# Side-chain preferences of a nanobody against ScmC

The target is the SynChlorMet cassette protein ScmC from Ruminococcus, or possibly one domain of it.

Target sequence: MPKYLIADFIVEIEPKFDYLKKLCEPFLYEGERSADFSAIPSASYLNSLLSRMVEGSTIDEAEEFATASIFNRKIIHRGAMLVHSSALVFDGKAYLFSADSGVGKSTHTKMWLKRFGSKAHILNDDKPVVKIKNGVPLCCGTPFDGGSGIADNETVPIGAIIFIERSDDNFVTVPDTKEIVQRLYKSTVKFVNKSDGMSLLSNLDNLIRHTKFYVLHCNTDDSAVDVAYNNIIKNCK

Starting nanobody (VHH), numbered sequentially rather than by an antibody scheme: QLQLVESGGGLVQAGGSMRLSCAASRNVFFFYLGWHRQAPGKQRELVAKILLRYPKYADSVKGRFTISRDNTKNTVYLQMNSLKVEDTAVYYCAAEDVFTGEVYWGQGTQVTVSS

Modelled complex:
């Protein structure tokens, strides 16, 4: 059974299709530690999931989604969670840009790459892990890149989590606890039982306590990057 | 569909303490849970509310009242210390769903602080 090192977890994953096989290759673990858990969807689950996905979806895409979902449900009980985001690394810190579907989180991070060149890179463009270690929020790369081809096996301290909202004007606000809970819940797996809900609640509480949060209200103009830089990035040093 | 069952309340002397409890009929993990009060002839006002472990208090009760929650029991508590005559009111439990904004109310319990 293949084992993979993802966010310091040893995970059994048995990729059946080429897409997930390729995504997992950089995470292959050949050491002696036993697996912490398995993330292996059943064939019946994959077929059921595919039937409910957008028309034209492939079994390869269903496998990635199902594997990421099982992985997330396991790690929420271990002090970690996936956050649907584009994780930008700038000046040694990760900045996670999270948005509702269709708002363009990757568009914003690509604009950052243009603006800052080699000073910036993308750690993971879909489902990085966030966790707290010794009071420090960390962002970890995963195989789950959402088809972007952009995922690195590295761990970087978080500078901030930024929620993107469409607006005619470019400006930054600081969300309150209610808004953070609403937005983070949308960006990760929903609980299906009481135990999952309790673990997710604990993760959200710890993340809110140790992480800076912003809402970037923006349009598609290049000046949105300058607004985020001047009001978020410069303040996180 | 969400029921709130309050307990506590009653008569207490000024300077005394009292604890209110409110149990919800189902899980309230992502609800603001809290307490409002209404004194005779006044409008209902927020006393305290809590989301996750992050409480908010009215200025008039800071340092004297403590709100807490036990999510395994779907219960919110209000510990009231150093009670004053002006704390006399009907206290209502409230639960606000953070996703829909819908607010559910308890029946209220009388707290009377005598001098």

All structures and binding effects described here are computed predictions, not measurements.

## CDR2 and the target's helices

The first mutant carries R53L in the binder's CDR2 and is expected to be a weaker binder than the starting design. R53 forms a salt bridge with target D205 and rests against target R209, despite their like charges. With leucine, the complex cannot be modelled with confidence, so the new contacts are unknown. A plausible inference is that a purely nonpolar side chain is a poor neighbour for these charged residues.

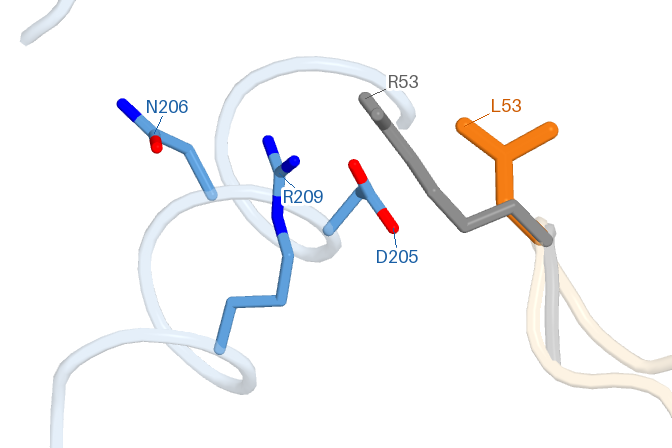
R53L is shown with the old side chain in gray, the new one in orange, and target D205, N206 and R209 in blue. These views use one predicted model apiece and draw its polar contacts as dashes; the text counts only contacts that most of the models share.

The nearby edit L51A is computed to be strongly unfavorable. Binder L51 lies against target T177 and K178, where it can cover the nonpolar portions of two otherwise polar residues. Alanine is probably too short to do the same, although the mutant yields no reliable binding pose in which to check this. The starting design remains the current lead.

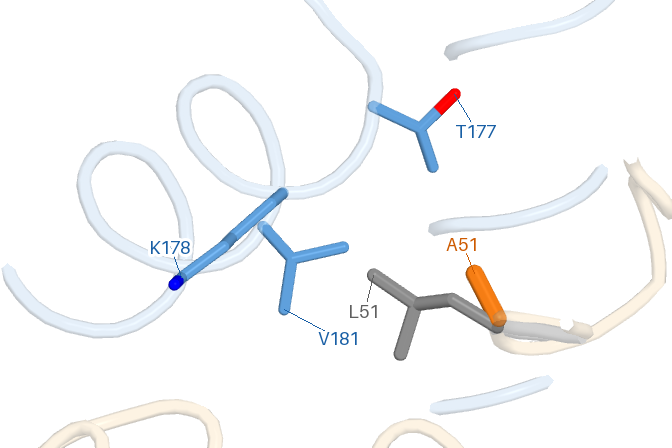
The L51A mutant is laid onto the earlier design's pose, beside target T177, K178 and V181.

## Nonpolar contacts of CDR1 and CDR3

In CDR1, F29L is computed to be about neutral and is not adopted. Binder F29 touches target F191, K194, G197 and M198, whereas leucine reaches only G197 and M198. Elsewhere, binder F30, R53 and N71 lose their packing with target L204, R209 and L201, respectively. These losses have little apparent cost, which suggests that the contacts visible in a model do not all matter equally.

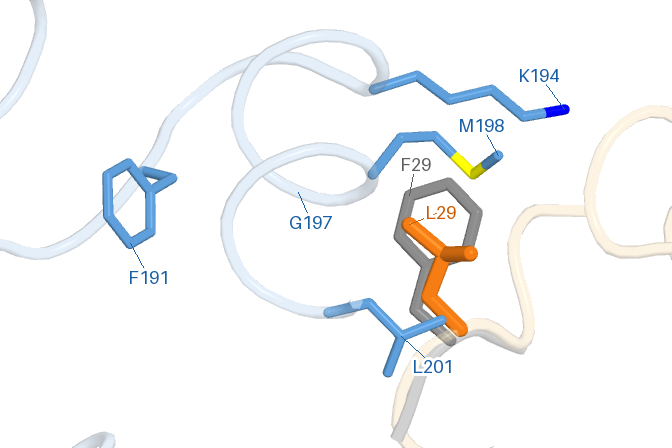
F29L is shown with target F191, K194, G197, M198 and L201.

The CDR3 mutant V98I is expected to be a stronger binder. Valine lies against target K178 and makes a hydrogen bond from its backbone to target Q182. Isoleucine preserves both interactions and extends the packing to target V181 and Q182, while binder N71 loses touch with target L201. The additional carbon probably fills space along the helix while preserving valine's branched shape. This mutant becomes the current lead.

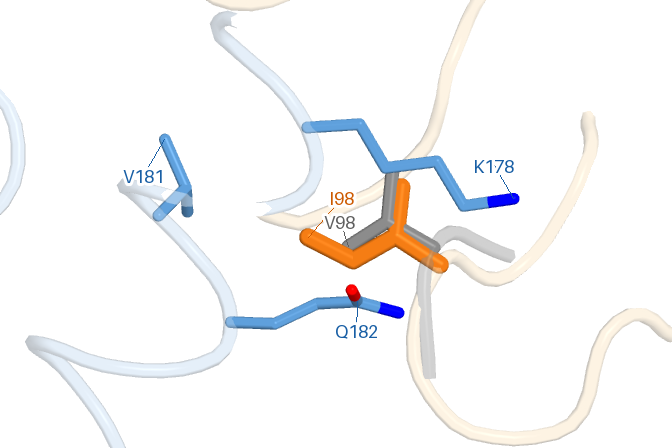
V98I is shown against target K178, V181 and Q182.

## Polar and nonpolar groups in CDR2 and CDR1

Introducing Y54A into the current lead leaves predicted binding essentially unchanged. In that lead, binder Y54 rests on target T177 and I208 and forms hydrogen bonds with target D205, including its backbone. Alanine retains only the T177 contact. Tyrosine therefore seems to bring little net benefit here, perhaps because its interactions only just repay the cost of taking its hydroxyl out of water. The edit is not kept.

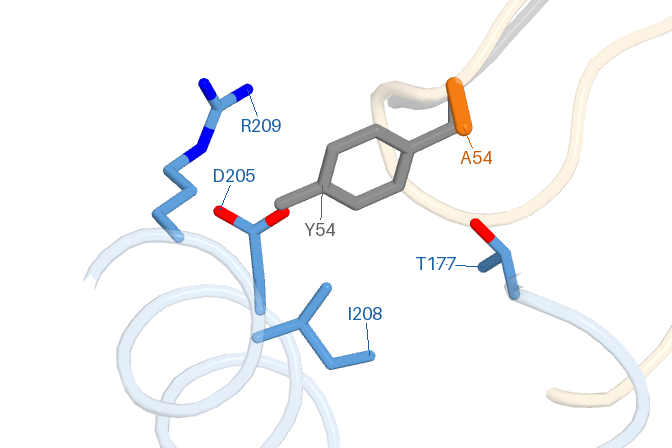
Y54A appears with target T177, D205, I208 and R209.

The edit L52N, also in CDR2, is computed to be unfavorable. Binder L52 sits against the hydrophobic target residues V181 and L201. Asparagine still touches L201 and gains a hydrogen bond to its backbone, but no longer reaches V181. Binder T72 also picks up a contact with target M198. The gains apparently fail to compensate for placing a polar amide on a nonpolar surface, and leucine is retained.

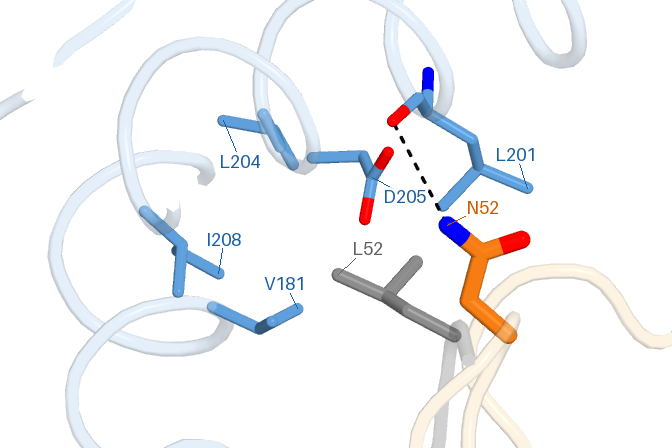
L52N is shown among target V181, L201, L204, D205 and I208.

With N27Q in CDR1, the nanobody is expected to bind about as well as the current lead. Binder N27 only grazes target K194, and glutamine, longer by one methylene, settles against it. A contact between two flexible, polar side chains may be worth little when both could interact with water instead. The current lead is unchanged.

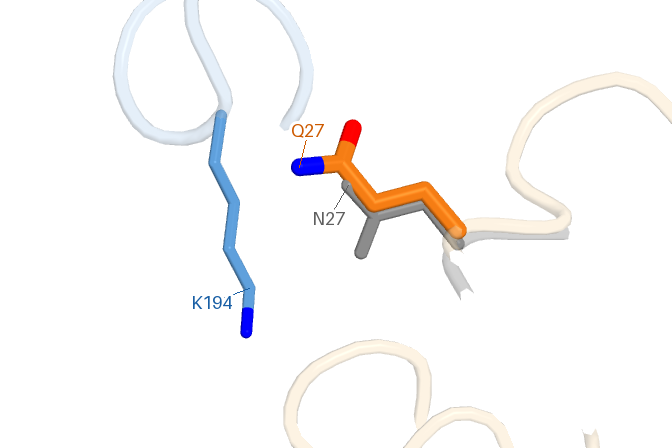
N27Q is shown beside target K194.

Back in CDR2, R53S is computed to be favorable. Arginine's salt bridge with target D205 comes with a positive charge held near target R209. Serine gives up the salt bridge and forms hydrogen bonds with both residues, and binder L52 gains a contact with D205. Because a hydroxyl can both donate and accept hydrogen bonds, it probably suits this acid and base pair without arginine's repulsion. Leucine, which also removes the charge, offers no such bonds. R53S+V98I becomes the current lead.

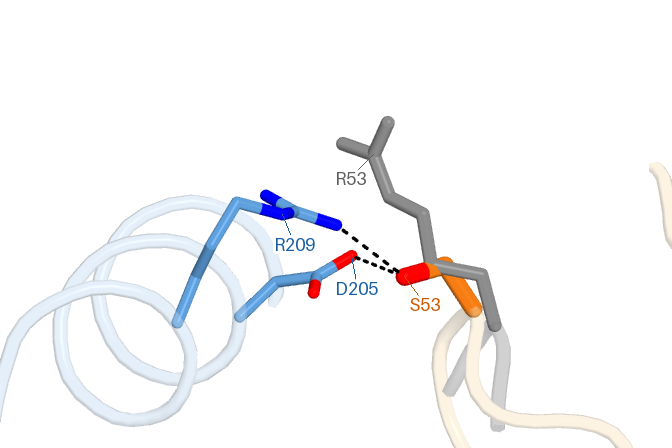
R53S is shown with target D205 and R209.

The CDR1 mutant Y32D is expected to be a weaker binder and is set aside. Binder Y32 lies against target K178, whereas aspartate makes no consistent contact with the target. Although an acid near a lysine might seem attractive, aspartate is much shorter than tyrosine, and K178 already has a salt-bridge partner in binder E96. The edit probably sacrifices a broad packing surface and gains nothing in exchange.

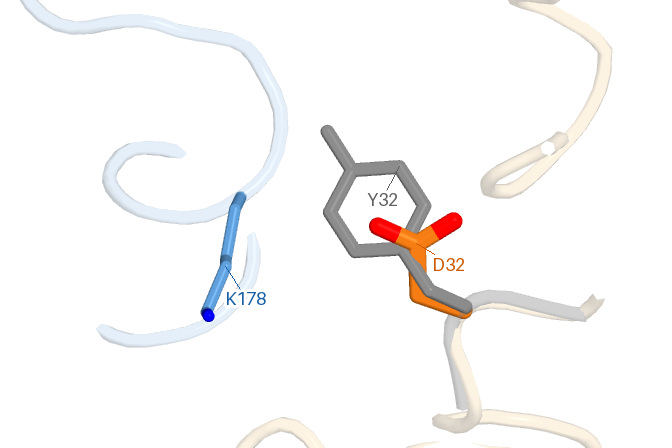
Y32D appears next to target K178.

## The aromatic positions of CDR3 and CDR2

In CDR3, F99L is computed to be roughly neutral. Binder F99 contacts target Q182 and Y185, and leucine keeps only Y185, while binder F30 gains a contact with target L200. An aromatic ring thus appears dispensable at position 99 when another hydrophobic group takes its place. With no clear gain, phenylalanine stays.

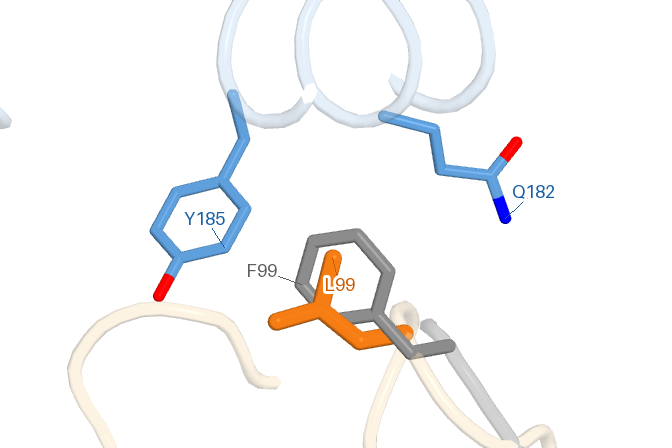
F99L is shown with target Q182 and Y185.

At the same position, F99Y is computed to be unfavorable and is not carried forward. Tyrosine touches target Q182 and Y185 just as phenylalanine does, so the contacts do not explain the difference. One possibility is that the added hydroxyl is partly shielded from water without finding a hydrogen-bond partner.

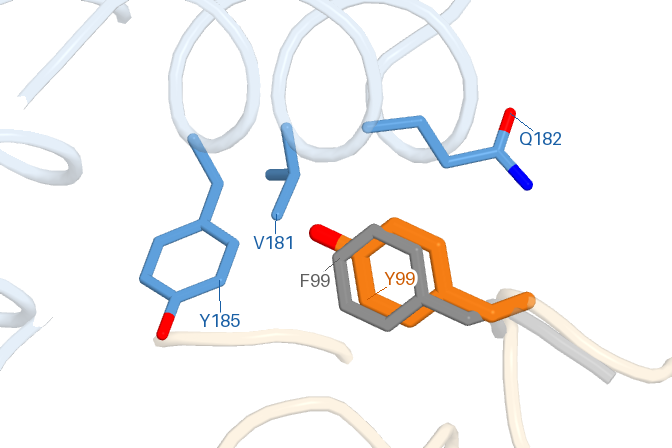
F99Y appears alongside target V181, Q182 and Y185.

The CDR2 mutant Y54W is expected to be neither a stronger nor a weaker binder. In the current lead, binder Y54 packs against target T177, D205 and I208, with hydrogen bonds to D205 and to the backbones of D205 and target R209. Tryptophan covers T177, I208 and R209 and keeps a hydrogen bond to D205, but loses those to the backbone. The larger ring seems to exchange one set of interactions for another of similar worth, and it is not adopted.

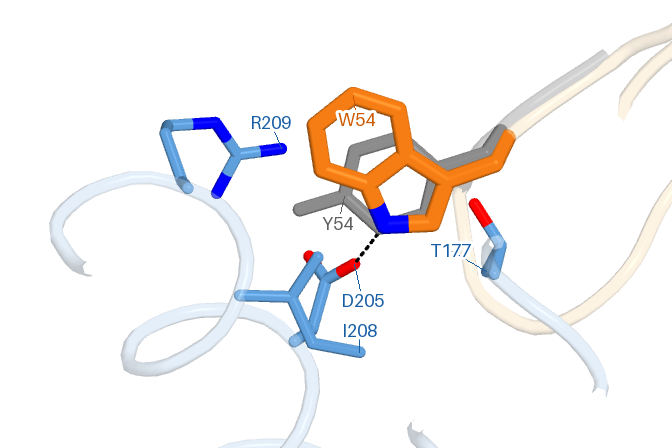
Y54W is shown against target T177, D205, I208 and R209.

In CDR3, F99M makes little difference to computed binding. Methionine preserves phenylalanine's contacts with target Q182 and Y185, and binder F30 again gains target L200. Together with the leucine and tyrosine mutants, this suggests that position 99 is more sensitive to polarity than to exact shape. The current lead keeps F99.

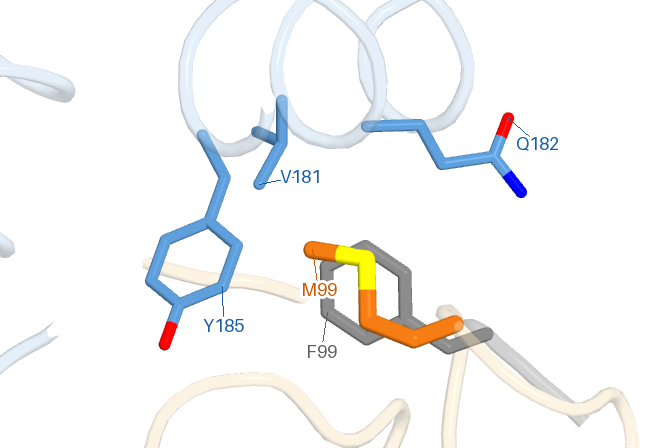
F99M is shown with target V181, Q182 and Y185.

## CDR contacts across the helical face

The CDR3 edit I98N is expected to give a much weaker binder. Like isoleucine, asparagine touches target K178 and Q182 and keeps the hydrogen bond from its own backbone to Q182. It adds a hydrogen bond to the backbone of K178, but loses target V181. As at binder position 52, a new hydrogen bond seems a poor substitute for nonpolar packing around V181. Isoleucine is retained.

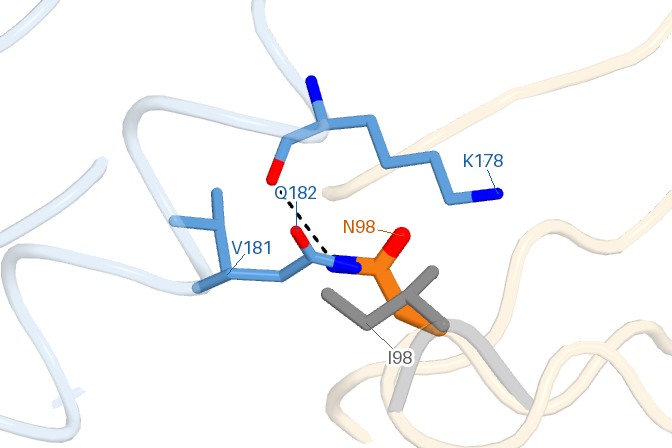
I98N appears with target K178, V181 and Q182.

In CDR2, Y54F is computed to be favorable. Removing the hydroxyl eliminates tyrosine's hydrogen bonds to target D205 and R209, but the ring still rests on target T177, D205 and I208 and now also on R209. Binder S53, meanwhile, gains a hydrogen bond from its backbone to D205. Phenylalanine may be easier to bury, and may let the loop settle where serine can meet the target's polar needs. R53S+Y54F+V98I becomes the current lead.

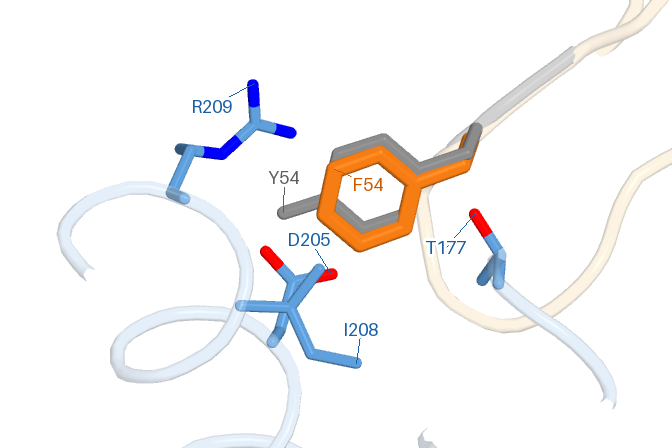
Y54F is shown with target T177, D205, I208 and R209.

The CDR1 edit F30E is computed to be highly unfavorable and is discarded. Binder F30 occupies a hydrophobic patch formed by target V181, Y185, F191, L201 and L204, whereas glutamate holds no stable contact with the target. A carboxylate is costly to remove from water, and none of these residues offers a compensating charge, so the edit probably forfeits an important hydrophobic anchor.

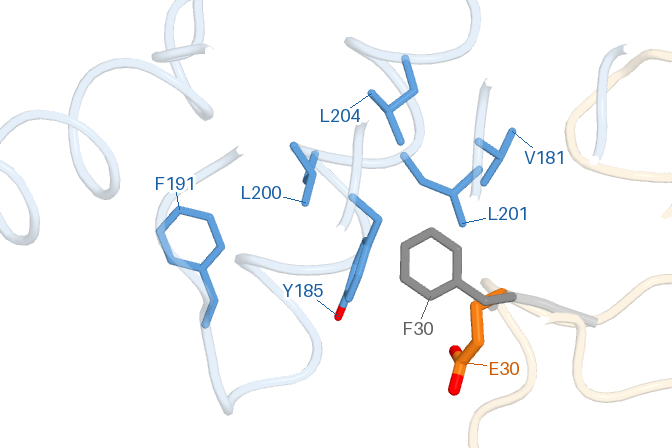
F30E is shown among target V181, Y185, F191, L200, L201 and L204.

With F54N in CDR2, the nanobody is expected to be a far weaker binder than the current lead, which keeps phenylalanine. Of the ring's contacts with target T177, D205, I208 and R209, asparagine retains only T177. Lost packing may not be the whole explanation, since alanine keeps the same lone contact and is about neutral, albeit relative to tyrosine in an earlier lead. The large drop may reflect both the loss of the better-suited phenylalanine and the cost of a polar amide near I208.

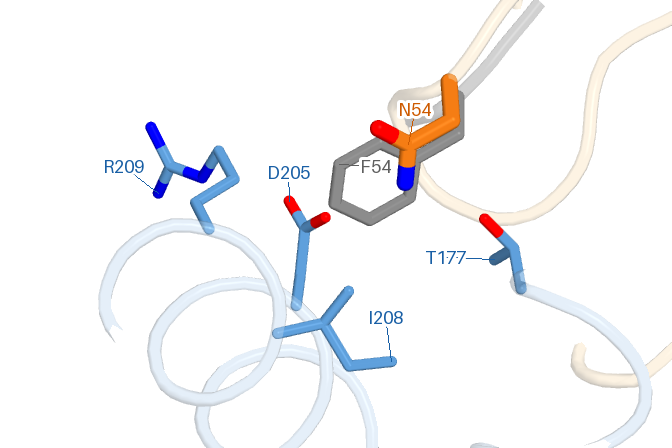
F54N appears beside target T177, D205, I208 and R209.

## The interface as a whole

The best design overall is R53S+Y54F+V98I. It is expected to be a much stronger binder than the starting nanobody, and its interface is modelled with confidence.

Final sequence: QLQLVESGGGLVQAGGSMRLSCAASRNVFFFYLGWHRQAPGKQRELVAKILLSFPKYADSVKGRFTISRDNTKNTVYLQMNSLKVEDTAVYYCAAEDIFTGEVYWGQGTQVTVSS

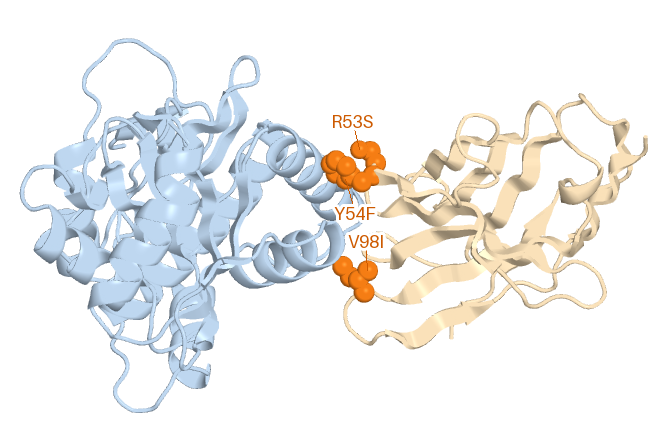
The whole final complex is shown with the target in pale blue, the binder in pale orange, and the side chains changed by R53S+Y54F+V98I as orange spheres.

The predictions favor a binder that covers the helical face of ScmC with hydrophobic side chains. Binder F30 occupies the patch around target Y185, F191 and L204, binder L52 spans target V181 and L201, and binder I98 reaches V181 where valine falls short. Around target K178, the models favor keeping the bulk of binder L51 and Y32. Binder E96 adds a salt bridge to that lysine, although no mutant tests its contribution.

Near target D205 and R209, the preferred arrangement is a small, uncharged hydrogen-bonding residue, serine, at binder position 53, with the nonpolar ring of phenylalanine at 54. Other binder positions are more tolerant: 27 accepts glutamine, 29 accepts leucine, and 99 accepts leucine or methionine, all without a clear predicted gain.

On the binder, the predictions argue against an acid at 30 or 32, truncation to alanine at 51, leucine at 53, and a ring hydroxyl at 99. They also disfavor asparagine at 52, 54 or 98, even where it forms a new hydrogen bond in place of nonpolar packing.